# Mutating an antibody Fv against ribosomal protein uL29

The target is uL29, a protein of the bacterial large ribosomal subunit. Its binding site is mostly helical and rich in acidic residues, interspersed with basic and nonpolar ones.

Target sequence: METKELRDMSADDLRNKRDALREEIAHLKLKKATSRLENPMSLKATKRDLARLETILREKTAAPK

Starting Fv: VH: QVQLVQSGAEVKKPGSSVKVSCKASGGSFSNLAISWVRQAPGQGLEWMGWILPSNGKTNYAQKFQGRVIITADESSNTAYMELNSLKSEDTAVYYCAKQLIFELPYFGIVLPTPMDIWGQGTMVTVSS VL: DIVLTQTPLSLPVSLGDQASISCRSSQSLVNSFGNNLLHWYLQKPGQSPKLLIYKASRQRSGVPDRFSGSGSGTDFTLKISRVEAEDLGVYFCSQSLRANSQTFGAGTKLELK

Co-folded model of the target and the binder:
Amino acid sequence: METKELRDMSADDLRNKRDALREEIAHLKLKKATSRLENPMSLKATKRDLARLETILREKTAAPK
Amino acid sequence: QVQLVQSGAEVKKPGSSVKVSCKASGGSFSNLAISWVRQAPGQGLEWMGWILPSNGKTNYAQKFQGRVIITADESSNTAYMELNSLKSEDTAVYYCAKQLIFELPYFGIVLPTPMDIWGQGTMVTVSS
Amino acid sequence: DIVLTQTPLSLPVSLGDQASISCRSSQSLVNSFGNNLLHWYLQKPGQSPKLLIYKASRQRSGVPDRFSGSGSGTDFTLKISRVEAEDLGVYFCSQSLRANSQTFGAGTKLELK
Repeated sequence: METKELRDMSADDLRNKRDALREEIAHLKLKKATSRLENPMSLKATKRDLARLETILREKTAAPK
Repeated sequence: QVQLVQSGAEVKKPGSSVKVSCKASGGSFSNLAISWVRQAPGQGLEWMGWILPSNGKTNYAQKFQGRVIITADESSNTAYMELNSLKSEDTAVYYCAKQLIFELPYFGIVLPTPMDIWGQGTMVTVSS
Repeated sequence: DIVLTQTPLSLPVSLGDQASISCRSSQSLVNSFGNNLLHWYLQKPGQSPKLLIYKASRQRSGVPDRFSGSGSGTDFTLKISRVEAEDLGVYFCSQSLRANSQTFGAGTKLELK
């Protein structure tokens, strides 16, 4: 995951990317729950990407200005 | 502030090709698509395709498949749209626009936002 | 391709009027998580389109509060509560549900009577 690329994104773009990652994780979890997830590392990687994004988004939206 | 600046107007003959450039300033190409949209005089908007400059991946509207080539040079933050086998109905203003896009394992390529920053447009006139 | 049908195609108004523009989609524009991927643009004469409303009802930063979007699924509306001279031009709806096909409505020309 490119932290630099995330830091270059606007807060609105980060929220939209967050929403898409959340949608992805929900579907990967469904596939896992029905034993249809062929690559479990994709769920783990996507969760890590979301966590990194949420950290950066919190920093951008919590800053006093 | 992201800005998209396009190349100047062009006059072309039928059967030739045109290549329009779109230079981005004030931002990175990462996780962004550059979409191309055209508008014939007095007409509506037609989406032509997009490129992910970070990896060169493209998608083209079916109408333009086989005639349009979209490329990007990440080092210069410039995208290009080439339209081949020009006809008089290709006379239009051609716009580039910034759009958030990325690729996911399950959903594939997604467009979570609309085209939000547009270039100034490039008039292409095709006349015999 | 998802077809977007705008009505009316021409909307004559007086300044200060309320204006309402409809966009209907041939398919639902709702994704798996309830987001409506329908957007509204204004194109003033001689200018590129400018984004006003995205995801049906979300107002872009800097857009006046008199613009509002509503609707879901296949039926969407843009409202202008008090039309000003700067609001004149052509309004387009667009959809971005699928990455391989983005489409626009034919446009609604907002013009003085």

HC and LC mark the antibody's heavy and light chains, each numbered sequentially; residues without a chain label belong to the target. All structures and binding effects here come from computation, not experiment. Each variant is built from and compared with the reference, the best design so far.

## HC Leu104 to Pro, HC Tyr106 to Leu, LC Arg58 to Ile

The Fv with these mutations is a weaker predicted hit than the starting reference. Originally, HC Leu104 rests against Ala20 and Glu24, HC Tyr106 meets His27 and Lys31 and forms a backbone hydrogen bond with Glu24, and LC Arg58 grazes Asn16. The variant cannot be placed reliably. Proline may distort CDR-H3, but its effect is not isolated.

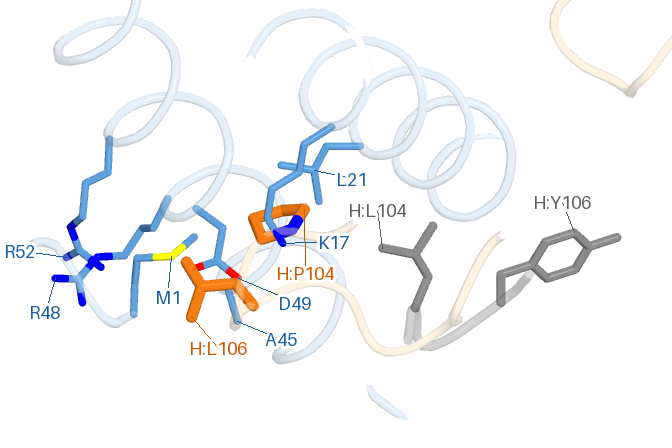
HC Leu104 to Pro and Tyr106 to Leu overlaid on the earlier pose, with old side chains gray, new ones orange, and target residues, including Lys17 and Leu21, blue. In every panel, a dashed line is a polar contact in that particular model; the text goes by what most predictions agree on, which may be fewer bonds.

## HC Leu111 to Ile

This variant is predicted to bind tighter and becomes the reference. Neither side chain at this CDR-H3 position touches the target consistently, so contacts do not explain the gain.

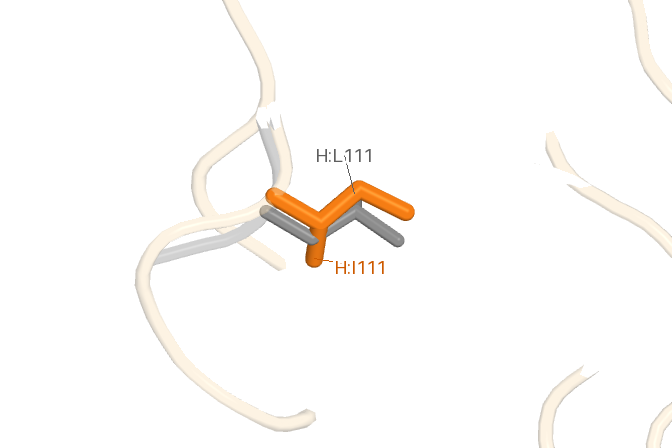
HC Leu111 to Ile, with no target residue close enough to draw.

## HC Asn31 to Asp, HC Pro53 to Leu, LC Asn31 to Ser

Relative to the reference, this trio is expected to bind better, and it is kept. In CDR-H1, HC Asn31 only brushes Glu5, whereas aspartate forms a salt bridge with Lys17. The other two positions make no lasting contact.

The pose also shifts: HC Phe102 gains Asn16, HC Tyr106 trades His27 for Leu28 and Ser42, and HC Tyr106 and HC Phe107 lose their backbone hydrogen bonds to Glu24. The new charge pair plausibly helps, though any of the mutations could contribute.

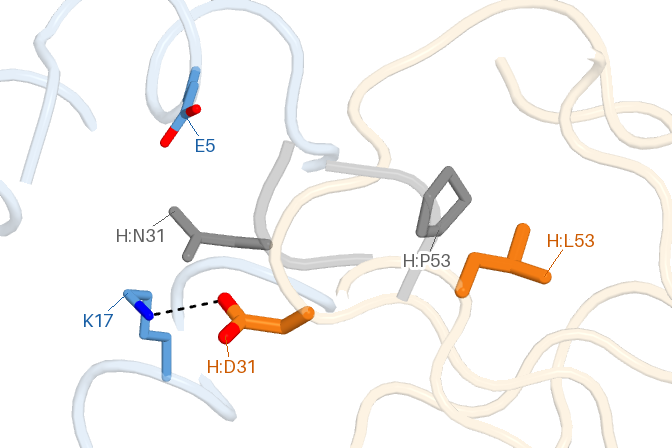
HC Asn31 to Asp and Pro53 to Leu, with target Glu5 and Lys17.

## LC Lys55 to His

Modelled binding is impaired, so lysine stays. In CDR-L2 it hydrogen-bonds to Asn16 and pairs with Asp19, while histidine merely skims Asn16. Shorter and mostly neutral, histidine probably lacks the reach and charge this spot needs.

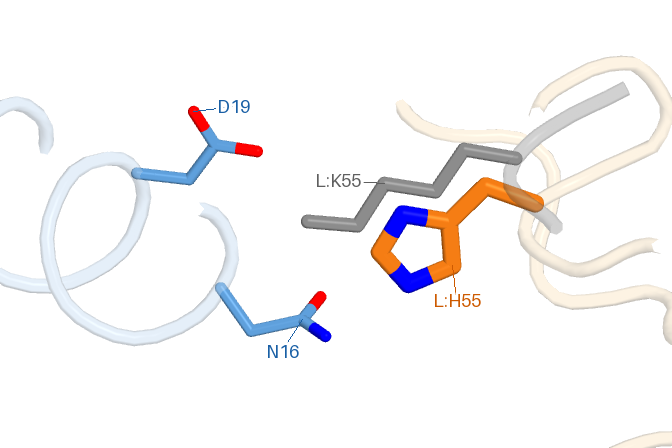
LC Lys55 to His, with target Asn16 and Asp19.

## HC Val110 to Pro, LC Asn35 to Leu

The complex is predicted to hold together more tightly, and both mutations carry forward. In CDR-L1, LC Leu35 lies against Asp19, which asparagine hardly reaches. HC position 110 makes no steady contact, but HC Tyr106 regains its backbone bond to Glu24 as HC Pro105 leaves that residue. Better packing or a stiffer CDR-H3 could be responsible.

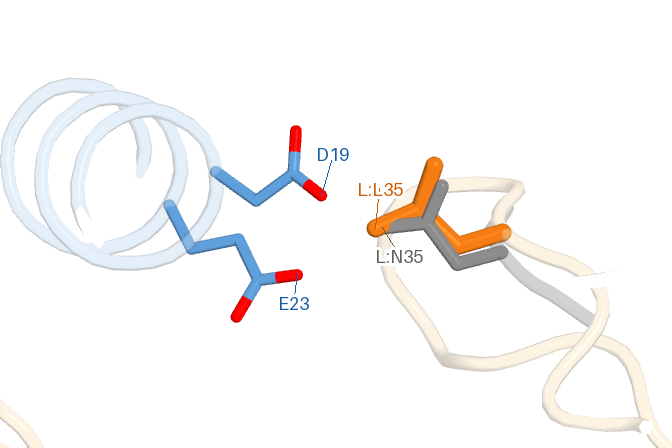
LC Asn35 to Leu, with target Asp19 and Glu23.

## LC Phe33 to Tyr, LC Leu35 to Arg, LC Tyr54 to Trp

This variant shows a loss in computed affinity and is dropped. LC Arg35 gains salt bridges to Asp19 and Glu23, but LC position 33 loses Ala26. At framework position LC 54, tryptophan leans on Arg15 and Asn16, giving up tyrosine's hydrogen bond to Asp12. Added salt bridges apparently do not guarantee a net gain.

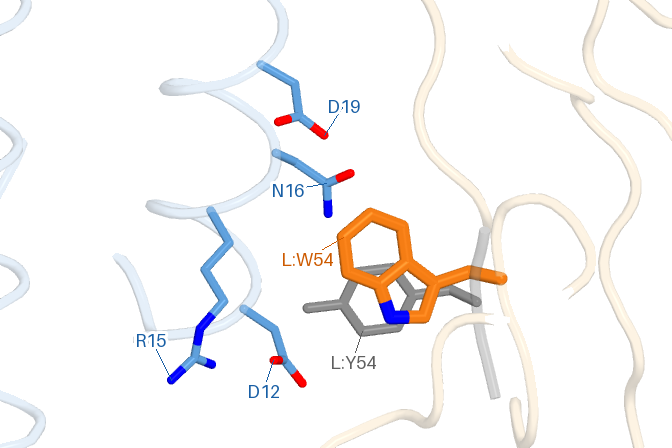
LC Tyr54 to Trp, with target Asp12, Arg15 and Asn16.

## HC Ser28 to Tyr, HC Phe29 to His, HC Gln99 to Ile

The Fv with these mutations is a stronger predicted hit and becomes the reference. In CDR-H1, HC His29 settles against Asp8 and Met9, where phenylalanine has no stable contact. HC position 28 loses faint contacts with Glu5 and Asp8, HC position 99 remains unengaged, and LC Tyr54 gains Asn16. Histidine's polar ring may suit this acidic edge, though it is not tested alone.

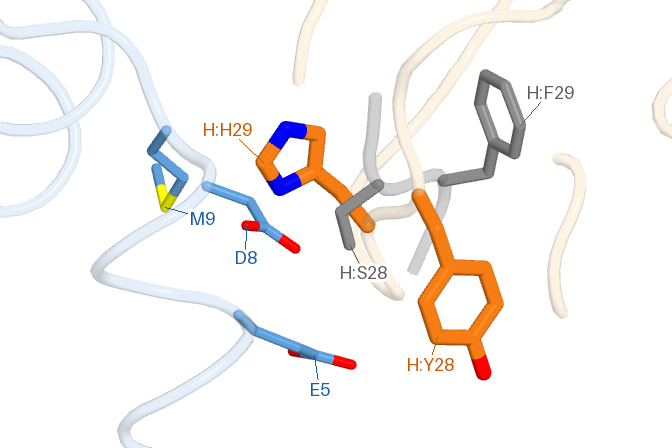
HC Ser28 to Tyr and Phe29 to His, with target Glu5, Asp8 and Met9.

## LC Ser32 to Leu, LC Phe33 to Asn

This variant is predicted to bind more weakly and is set aside. LC Leu32 newly reaches Glu23 and His27, and HC Pro105 regains Glu24. However, LC Asn33 keeps only Glu23, losing Ala26. Removing the aromatic ring may cost more than leucine adds.

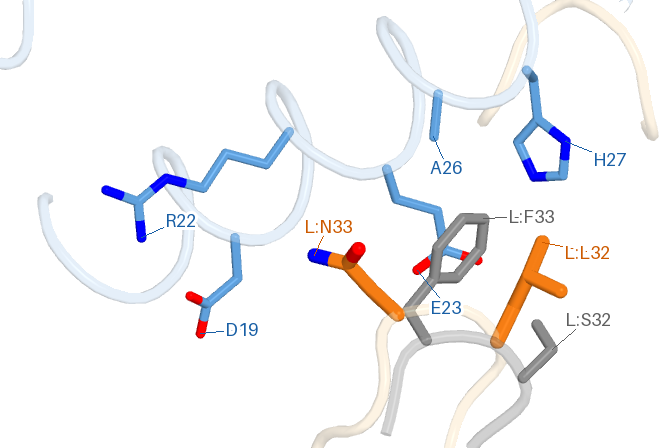
LC Ser32 to Leu and Phe33 to Asn, with target Glu23, Ala26 and His27.

## HC His29 to Tyr, LC Ser32 to Leu, LC Arg60 to Tyr

This combination is expected to bind about as well as the reference, which stays. HC Tyr29 keeps Asp8 and Met9 and adds a hydrogen bond to Asp13. LC Tyr60 firms up a marginal contact with Asp12, while LC Leu32 finds no steady partner. HC Pro105 regains Glu24, but HC Tyr106 loses its backbone bond there, perhaps offsetting the gains.

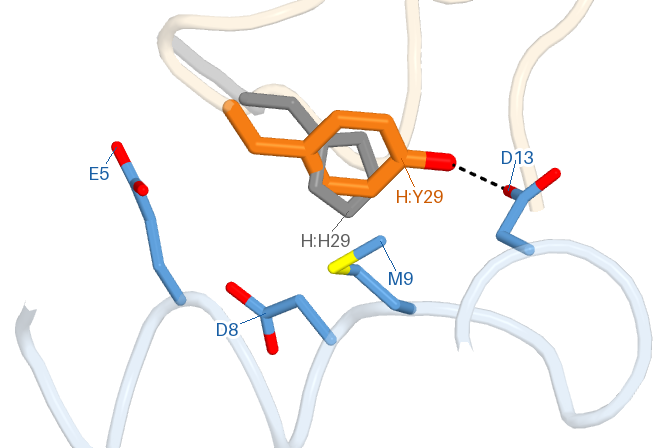
HC His29 to Tyr, with target Asp8, Met9 and Asp13.

## LC Asn100 to Asp

Modelled binding is essentially unchanged, and the mutation is not kept. Neither residue engages the target from this CDR-L3 position, which probably explains why the added charge matters little.

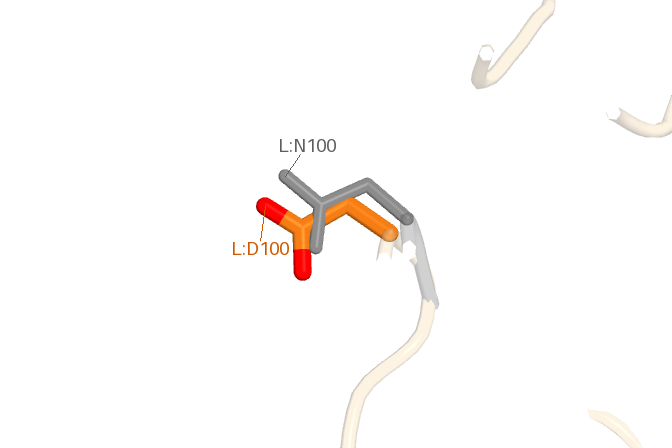
LC Asn100 to Asp, with no target residue close enough to draw.

## HC Lys98 to Glu, LC Ser31 to Thr, LC Lys55 to Asp

The predicted complex is far less tight, so the reference stands. There, HC Lys98 pairs with Asp13, LC Lys55 engages Asn16 and Asp19, and LC Ser31 grazes Glu23. The variant has no trustworthy pose, but reversing both charges likely turns attraction into repulsion.

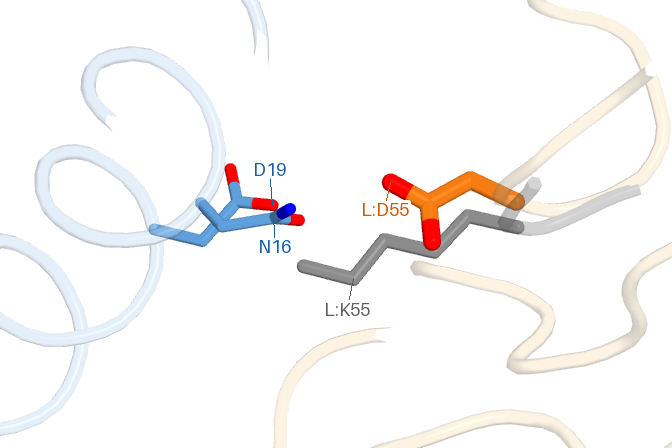
LC Lys55 to Asp overlaid on the earlier pose, with target Asn16 and Asp19.

## HC Phe107 to Tyr, LC Ser32 to Leu

This variant shows no clear change in computed affinity and is not adopted. In CDR-H3, tyrosine keeps phenylalanine's contact with Glu23 and adds Ala20, while LC Leu32 stays unengaged. The extra hydroxyl seems merely tolerated.

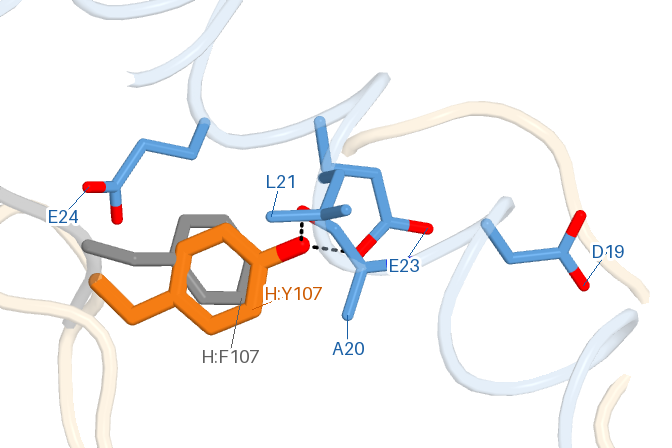
HC Phe107 to Tyr, with target Ala20, Glu23 and Glu24.

## HC His29 to Tyr, HC Phe107 to Tyr, LC Ser32 to Leu

This Fv is a comparable predicted hit, leaving the reference in place. HC Tyr29 retains Asp8 and Met9, HC Tyr107 exchanges Glu23 for Glu24 and His27, and LC Leu32 has no consistent partner. Swapping one ring for another seems to preserve similar packing.

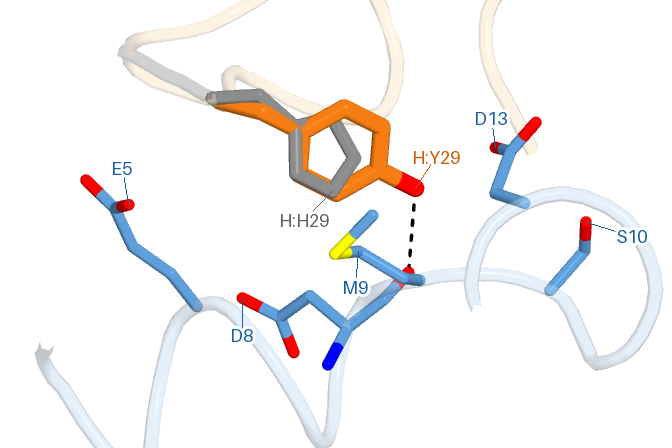
HC His29 to Tyr, with target Asp8, Met9 and Ser10.

## HC Phe107 to Tyr, LC Ser32 to Leu, LC Arg60 to Tyr

Variant and reference are predicted to bind about equally, so nothing carries forward. HC Tyr107 keeps Glu23, hydrogen-bonds to it, and adds packing and a backbone bond with Glu24. LC Tyr60 sits more firmly against Asp12 than arginine does, and LC Leu32 remains free. The contacts do not explain the tie, though stripping water from carboxylates can cancel the benefit of new bonds.

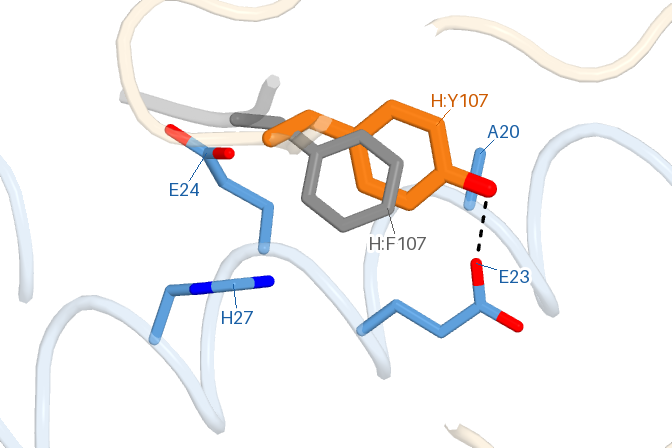
HC Phe107 to Tyr, with target Glu23, Glu24 and His27.

## HC Phe102 to Trp, HC Leu104 to Tyr, LC Ser61 to Arg

Relative to the reference, this set is expected to bind far worse, and it is discarded. HC Trp102 keeps Lys17 and Ala20 but loses Asn16, while HC Tyr104 keeps Glu24 but loses Ala20. In CDR-L2, LC Arg61 gives up serine's hydrogen bonding to Asp12 and presses against the like-charged Arg15. LC Phe33 also loses Ala26. Excess bulk and repulsion are both plausible causes.

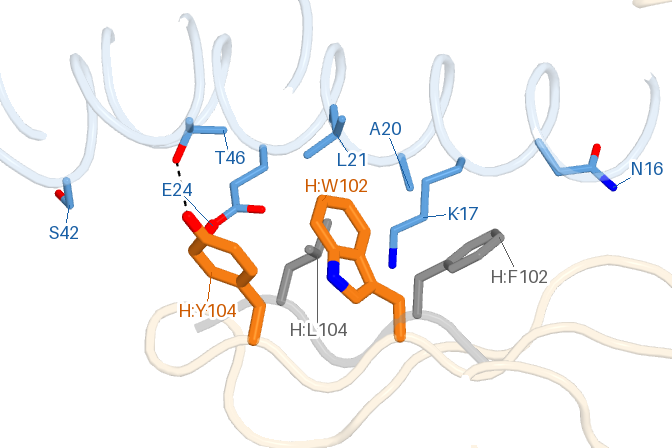
HC Phe102 to Trp and Leu104 to Tyr, with target Asn16, Lys17, Ala20 and Glu24.

## The final design and what uL29 wants

The best design combines HC Ser28 to Tyr, Phe29 to His, Asn31 to Asp, Pro53 to Leu, Gln99 to Ile, Val110 to Pro and Leu111 to Ile with LC Asn31 to Ser and Asn35 to Leu. It is predicted to bind far better than the start, through a confidently modelled interface.

Final Fv: VH: QVQLVQSGAEVKKPGSSVKVSCKASGGYHSDLAISWVRQAPGQGLEWMGWILLSNGKTNYAQKFQGRVIITADESSNTAYMELNSLKSEDTAVYYCAKILIFELPYFGIPIPTPMDIWGQGTMVTVSS VL: DIVLTQTPLSLPVSLGDQASISCRSSQSLVSSFGLNLLHWYLQKPGQSPKLLIYKASRQRSGVPDRFSGSGSGTDFTLKISRVEAEDLGVYFCSQSLRANSQTFGAGTKLELK

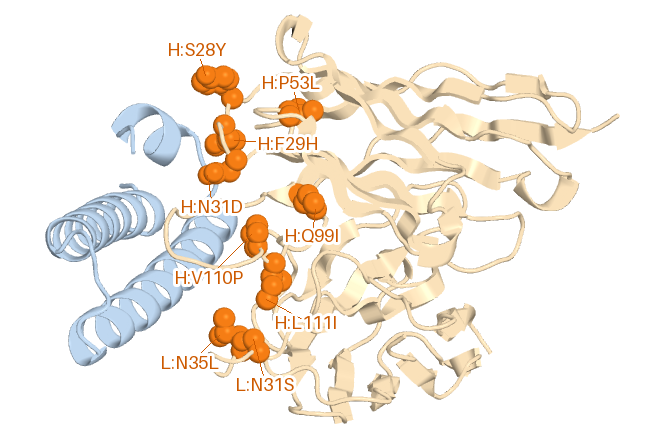
The final complex, with the target pale blue, the Fv pale orange and mutated side chains as orange spheres.

The predictions favor locally matched charges: HC Lys98 opposite Asp13, LC Lys55 and LC Arg58 opposite Asp19, and HC Asp31 opposite Lys17. Asp12 takes hydrogen bonds from LC Tyr54 and LC Ser61.

For packing, they favor moderately sized nonpolar side chains, with HC Phe102 and HC Leu104 around Ala20, LC Phe33 at Ala26 and LC Leu35 beside Asp19. HC Tyr106 spans Glu24, Leu28 and Ser42. Histidine or tyrosine serves at HC 29, and phenylalanine or tyrosine at HC 107.

They disfavor histidine in place of LC Lys55. From combined mutations, they also argue against reversing the interface lysines, putting proline at HC 104, enlarging the residues around Ala20, replacing LC Phe33, and giving up the hydrogen bonds to Asp12.